# Shaping a minibinder against LptE

Our target was LptE from Pectobacterium atrosepticum, a lipoprotein that helps deliver lipopolysaccharide to the outer membrane. The site spanned several strands, a neighboring helical surface and nearby loops.

The target sequence: CGFHLRGTTQVPAQLQTLVLDSSDPYGPLTRAVREQLRLSDVKIVDDATRQDIPSLRVLSSSETRDTVSIFQDGKTAEYQMVLTLQAQVLMPGEDIYPLSVTVFRTFFDNPLAALAKDAEQDIVRQEMREQAAQQLVRKLLTINGSQEVKNRLQSTDSPTAAKRS

The starting binder, 92 residues long: SPYRMIFPDEDLRKAIRYARESIRYLRRIKRGDRRARRRFFRAFERLFNLMQLYSFDAPELYNILMRIARNYKRFSPDEKIRLLRRFLRLLD

Predicted structure:
Amino acid sequence: CGFHLRGTTQVPAQLQTLVLDSSDPYGPLTRAVREQLRLSDVKIVDDATRQDIPSLRVLSSSETRDTVSIFQDGKTAEYQMVLTLQAQVLMPGEDIYPLSVTVFRTFFDNPLAALAKDAEQDIVRQEMREQAAQQLVRKLLTINGSQEVKNRLQSTDSPTAAKRS
Amino acid sequence: SPYRMIFPDEDLRKAIRYARESIRYLRRIKRGDRRARRRFFRAFERLFNLMQLYSFDAPELYNILMRIARNYKRFSPDEKIRLLRRFLRLLD
Repeated sequence: CGFHLRGTTQVPAQLQTLVLDSSDPYGPLTRAVREQLRLSDVKIVDDATRQDIPSLRVLSSSETRDTVSIFQDGKTAEYQMVLTLQAQVLMPGEDIYPLSVTVFRTFFDNPLAALAKDAEQDIVRQEMREQAAQQLVRKLLTINGSQEVKNRLQSTDSPTAAKRS
Repeated sequence: SPYRMIFPDEDLRKAIRYARESIRYLRRIKRGDRRARRRFFRAFERLFNLMQLYSFDAPELYNILMRIARNYKRFSPDEKIRLLRRFLRLLD
């Protein structure tokens, strides 16, 4: 009991309003991130010159597909689609917190029902983007825990000790 | 374990459950059960996504899972099981 958050996550007060910056601001991944922020009641501010609030910067993403196995019948393949999202949060006062998210899906390629159509593959890719955006926002909500760890480390680093090194 | 103080009770229970499920399906994969591969990936995906939320606070736990994910082809089921058992031991 005591110190556990009973499965509920609240947006930390310092992250309830933020600037969203992206290398691909109209791309489907950034749109998914914007939607997840709205669903989490995070206010997005368009003014990138604001230095008094945090900024979430979507830096890059990649989407790949690799074959991970061929079954012994030689006809069925298993593959993994991987989406990697790189981002960072810039807090007022110049603290930078890198965030990364990896999402994967494993598929079977059955000769009679292959995942072959571009439209079906696009649906899966969009689902992966939505999950990546969801996970990014959830990681954003965990920054408080990381700040608590950093605060403990800062309290053990006395200014006197730093001068003597 | 210091990690038990980091997780909400519900997330701790889920992590243990998904890790144990992943091990069970890896054992079935070892025996040639094709359906177990899909079930393993589903359980492991859930575990990975859960632990990703705690990667700042529990980097050792997260890094075990990332190592499995990045080396899925290279690692045998036994190596994956050994890593997942280490994961469970650290949670205890």

The binder's helix 3 reached across the target's strands, around F104, to its helical surface, around K139, with support from helix 4. Every structure and outcome in this ranked series of variants was computed, not measured.

## Round 1: Positions 56 and 57

Relative to the starting design, F to D at position 56 with D to E at position 57 strengthened the predicted interaction. D56 gave up the ring's packing against target L99 and S146, while the longer E57 hydrogen-bonded to S146 and rested against V149. Extra reach may have helped, as might an acid near the target's lysines, but neither mutation was tested alone. Both were carried forward.

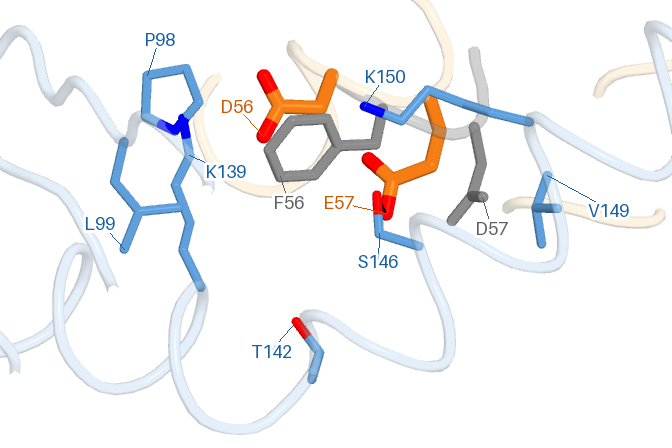
F to D at position 56 and D to E at position 57, with old side chains gray, new ones orange and target residues, including K139, S146 and V149, blue. Dashes in these pictures mark polar contacts in a single prediction; some don't hold up in repeat predictions, and the text doesn't count them.

## Round 2: Position 72

When Y to M at position 72 was introduced into the best design so far, predicted binding improved. The tyrosine had only grazed target V68, whereas methionine settled against it, perhaps because a flexible, nonpolar chain fitted that surface better. This mutation stayed.

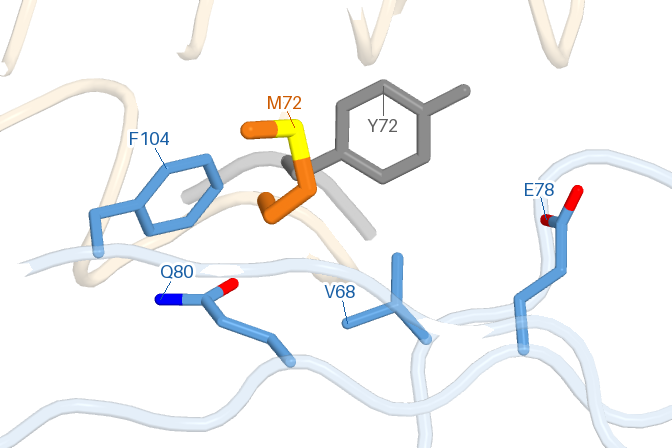
Y to M at position 72, with target V68, E78, Q80 and F104.

## Round 3: Positions 34 and 72

The sequence containing R to F at position 34 and M to V at position 72 was predicted to bind more loosely than the best design so far. Position 34 made no lasting contact either way. Valine only brushed target V68 and Q80, so it may have been too short to replace methionine. Both mutations were dropped.

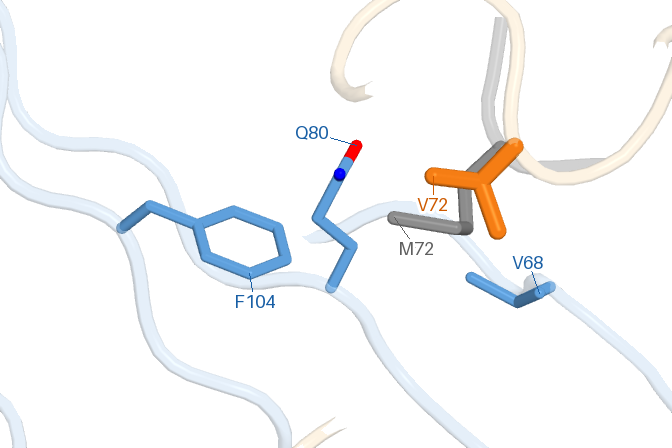
M to V at position 72, with target V68, Q80 and F104.

## Round 4: Position 41

The variant with F to M at position 41 was expected to bind about as strongly as the best design so far. Both side chains lay against target E78 and T106, and methionine traded V68 for F108. That looked like an even exchange, and the binder kept F41.

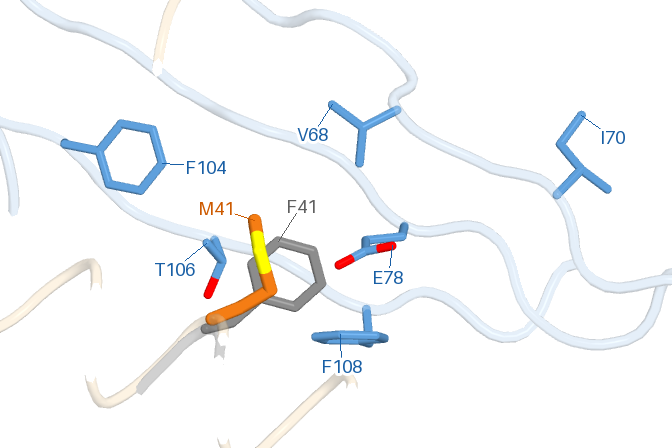
F to M at position 41, with target V68, E78, T106 and F108.

## Round 5: Position 6

Within the binder, I to L at position 6 left predicted affinity essentially unaltered. Isoleucine had nestled against target V149 and L153, while leucine merely skimmed L5 and V149. New contacts with target R6 elsewhere may have compensated. The binder retained I6.

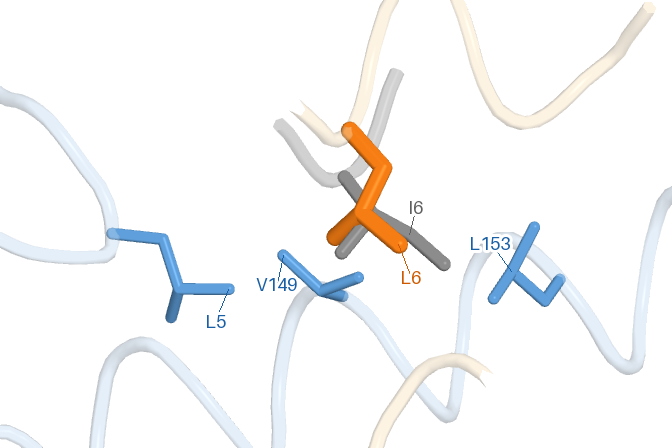
I to L at position 6, with target L5, V149 and L153.

## Round 6: Position 33

Set against the best design so far, the variant with D to I at position 33 was modelled as a roughly equivalent binder. Neither residue at this loop position engaged the target steadily, which probably explained the indifference. The mutation was set aside.

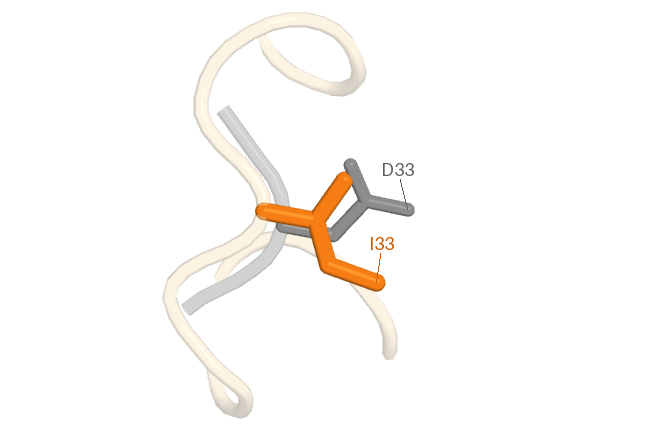
D to I at position 33, with no target residue near enough to draw.

## Round 7: Position 52

Relative to the best design so far, Q to A at position 52 made the predicted interaction slightly stronger. Look at what went: packing against target V101, T102 and Q135, and hydrogen bonds to the last two. Only the hydrogen bond from the residue's backbone to target K139 survived. The contacts did not explain the small gain, but A52 was carried forward.

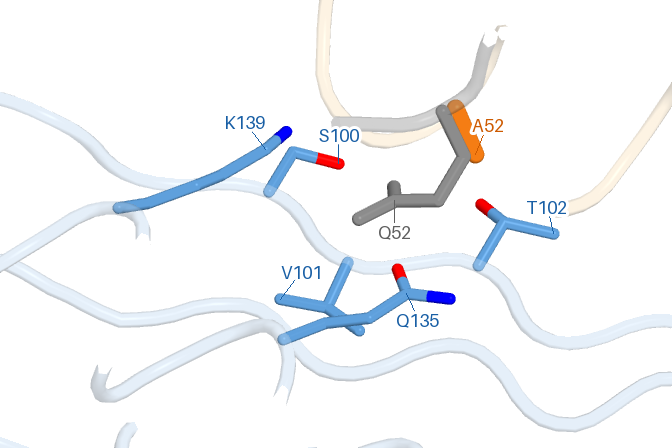
Q to A at position 52, with target V101, T102, Q135 and K139.

## Round 8: Positions 41 and 62

When F to M at position 41 and Y to F at position 62 went in together, predicted binding improved, and both were kept. M41 held on to target E78 and T106, exchanging V68 and F108 for F104. Without the hydroxyl, position 62 switched from hydrogen bonding with target T102 to packing against it. Remember that M41 alone had been neutral. That hinted at a role for F62, although the background had since changed.

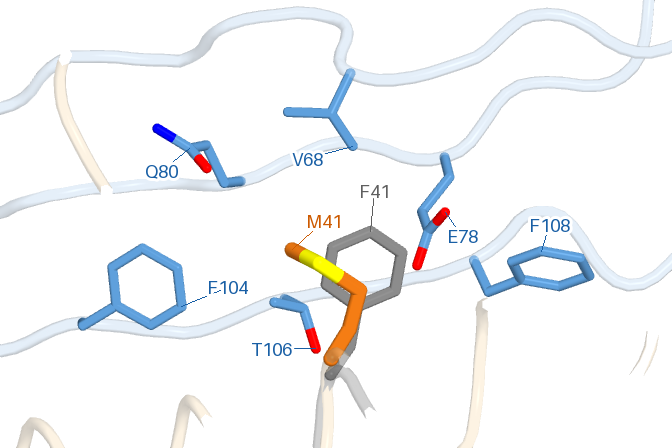
F to M at position 41, with target E78, F104 and T106.

## Round 9: Positions 38 and 45

The sequence containing R to W at position 38 and E to D at position 45 was predicted to bind far more loosely than the best design so far. Tryptophan, like arginine, leaned on target F108. The shorter D45 preserved the hydrogen bonds to target T106 but lost the salt bridge to R105. That loss was a plausible cause, yet round 1 had improved despite losing the same bridge, and the bulky tryptophan could also have contributed. Neither mutation was kept.

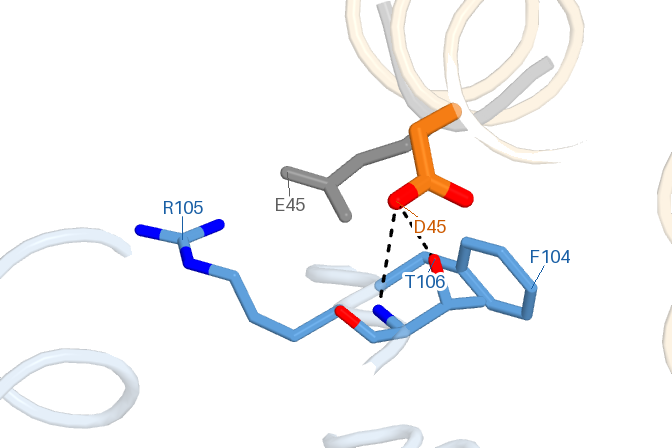
E to D at position 45, with target F104, R105 and T106.

## Round 10: Positions 1 and 38

The variant with S to Q at position 1 and R to I at position 38 was expected to bind about as strongly as the best design so far. The previously unengaged first residue gained a backbone hydrogen bond to target D157. Isoleucine maintained contact with target F108 and added F71, suggesting that this aromatic patch did not require a positive charge. Neither mutation went forward.

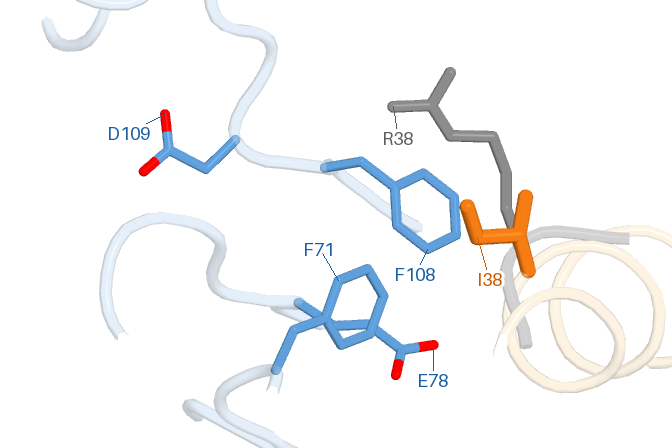
R to I at position 38, with target F71 and F108.

## Round 11: Position 69

Within the binder, A to V at position 69 made little difference to predicted affinity. Both residues touched target F104 and hydrogen-bonded to Q80 through their backbone, so the extra bulk apparently offered little. A69 remained.

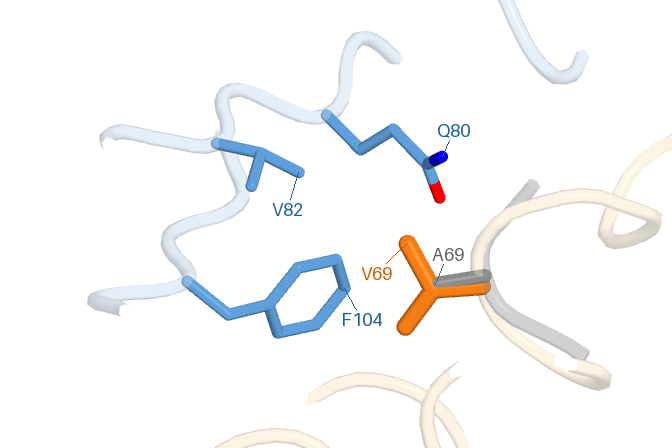
A to V at position 69, with target Q80, V82 and F104.

## Round 12: Positions 48 and 92

Set against the best design so far, the variant with F to E at position 48 and D to L at position 92 was modelled as a weaker binder. Position 92 had no stable contact before or after. Phenylalanine had covered target T102 and F104; glutamate kept F104 and hydrogen-bonded to Q80, but lost T102. Placing a charge against this uncharged patch was probably costly. The pair was discarded.

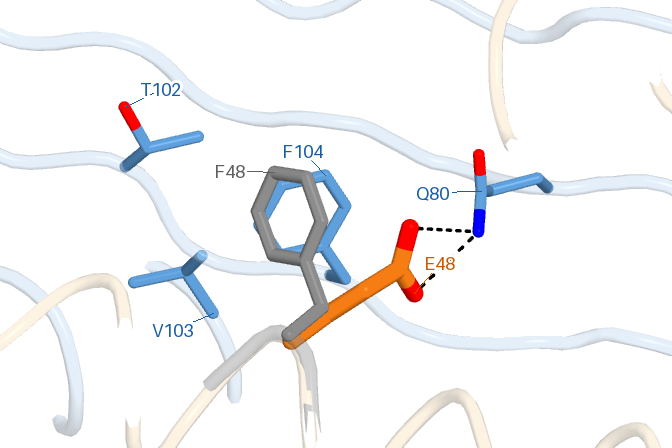
F to E at position 48, with target Q80, T102 and F104.

## Round 13: Positions 8 and 48

Relative to the best design so far, P to G at position 8 with F to D at position 48 made the predicted interaction far weaker. The binder could not be placed reliably, so there were no new contacts to interpret. An acid facing target T102 and F104 was again a suspect. Proline had scarcely reached target H4, but glycine might have loosened the binder's loop. Neither was retained.

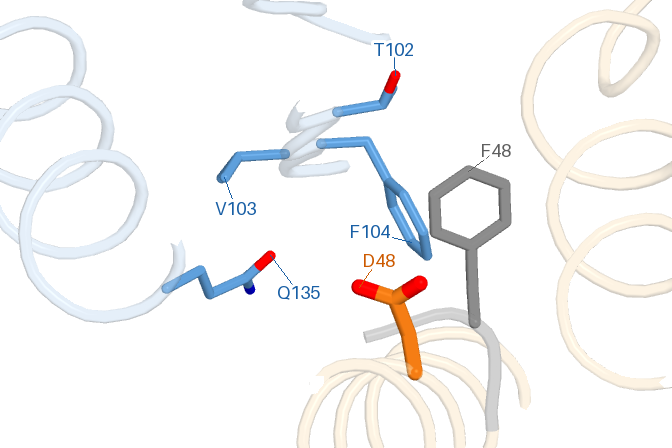
F to D at position 48, with target T102, F104 and Q135.

## Round 14: Position 48

When F to S at position 48 was introduced into the best design so far, predicted binding stayed about the same. Serine lost the ring's contact with target T102 but still met F104. So losing the ring seemed insufficient to explain the previous two rounds, leaving negative charge a likelier reason. F48 stayed.

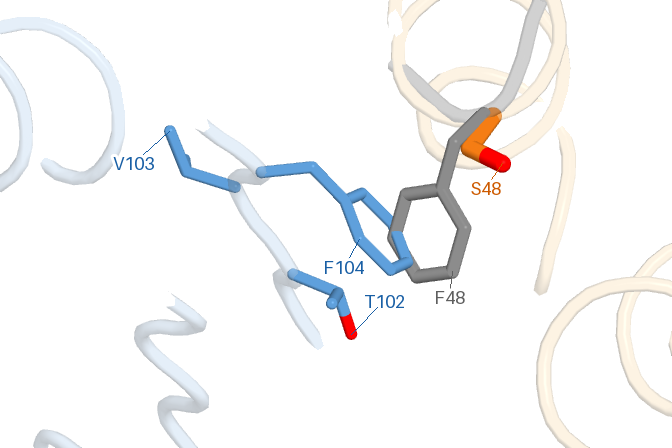
F to S at position 48, with target T102, V103 and F104.

## What this target wanted

The best design overall came from round 8, with predicted binding far better than at the start. It carried M41, A52, D56, E57, F62 and M72.

Its sequence: SPYRMIFPDEDLRKAIRYARESIRYLRRIKRGDRRARRRFMRAFERLFNLMALYSDEAPELFNILMRIARNMKRFSPDEKIRLLRRFLRLLD

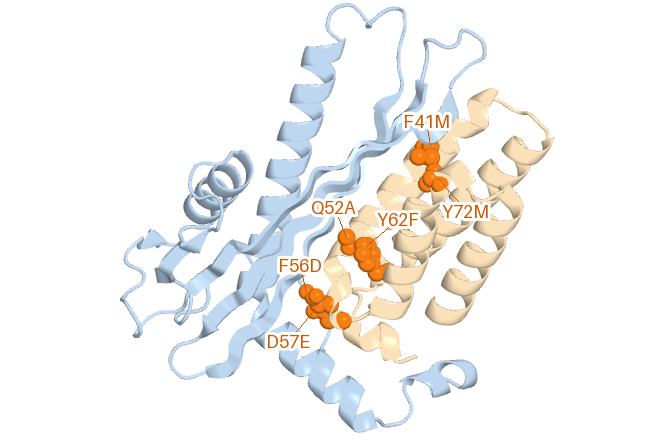
The final complex, with the target pale blue, the binder pale orange and side chains that differ from the start as orange spheres.

So what did the predictions favor? Over the target's strands, they favored mostly nonpolar side chains: binder M41, F44, F48 and A69 around target F104, binder F62 and M66 against T102, and a long, flexible M72 against V68. Binder position 38 met target F108 with either arginine or isoleucine.

They also favored acids with suitable partners: binder E45 with target R105, binder D56 with K139, and binder E57 with S146. At position 52, alanine was enough.

The choices to avoid, all inferred from paired mutations, were an acid at position 48 (especially aspartate with G8), valine at position 72, and W38 combined with D45. In these models, LptE preferred uncharged cover over its central strands, with charges placed where they could reach a partner.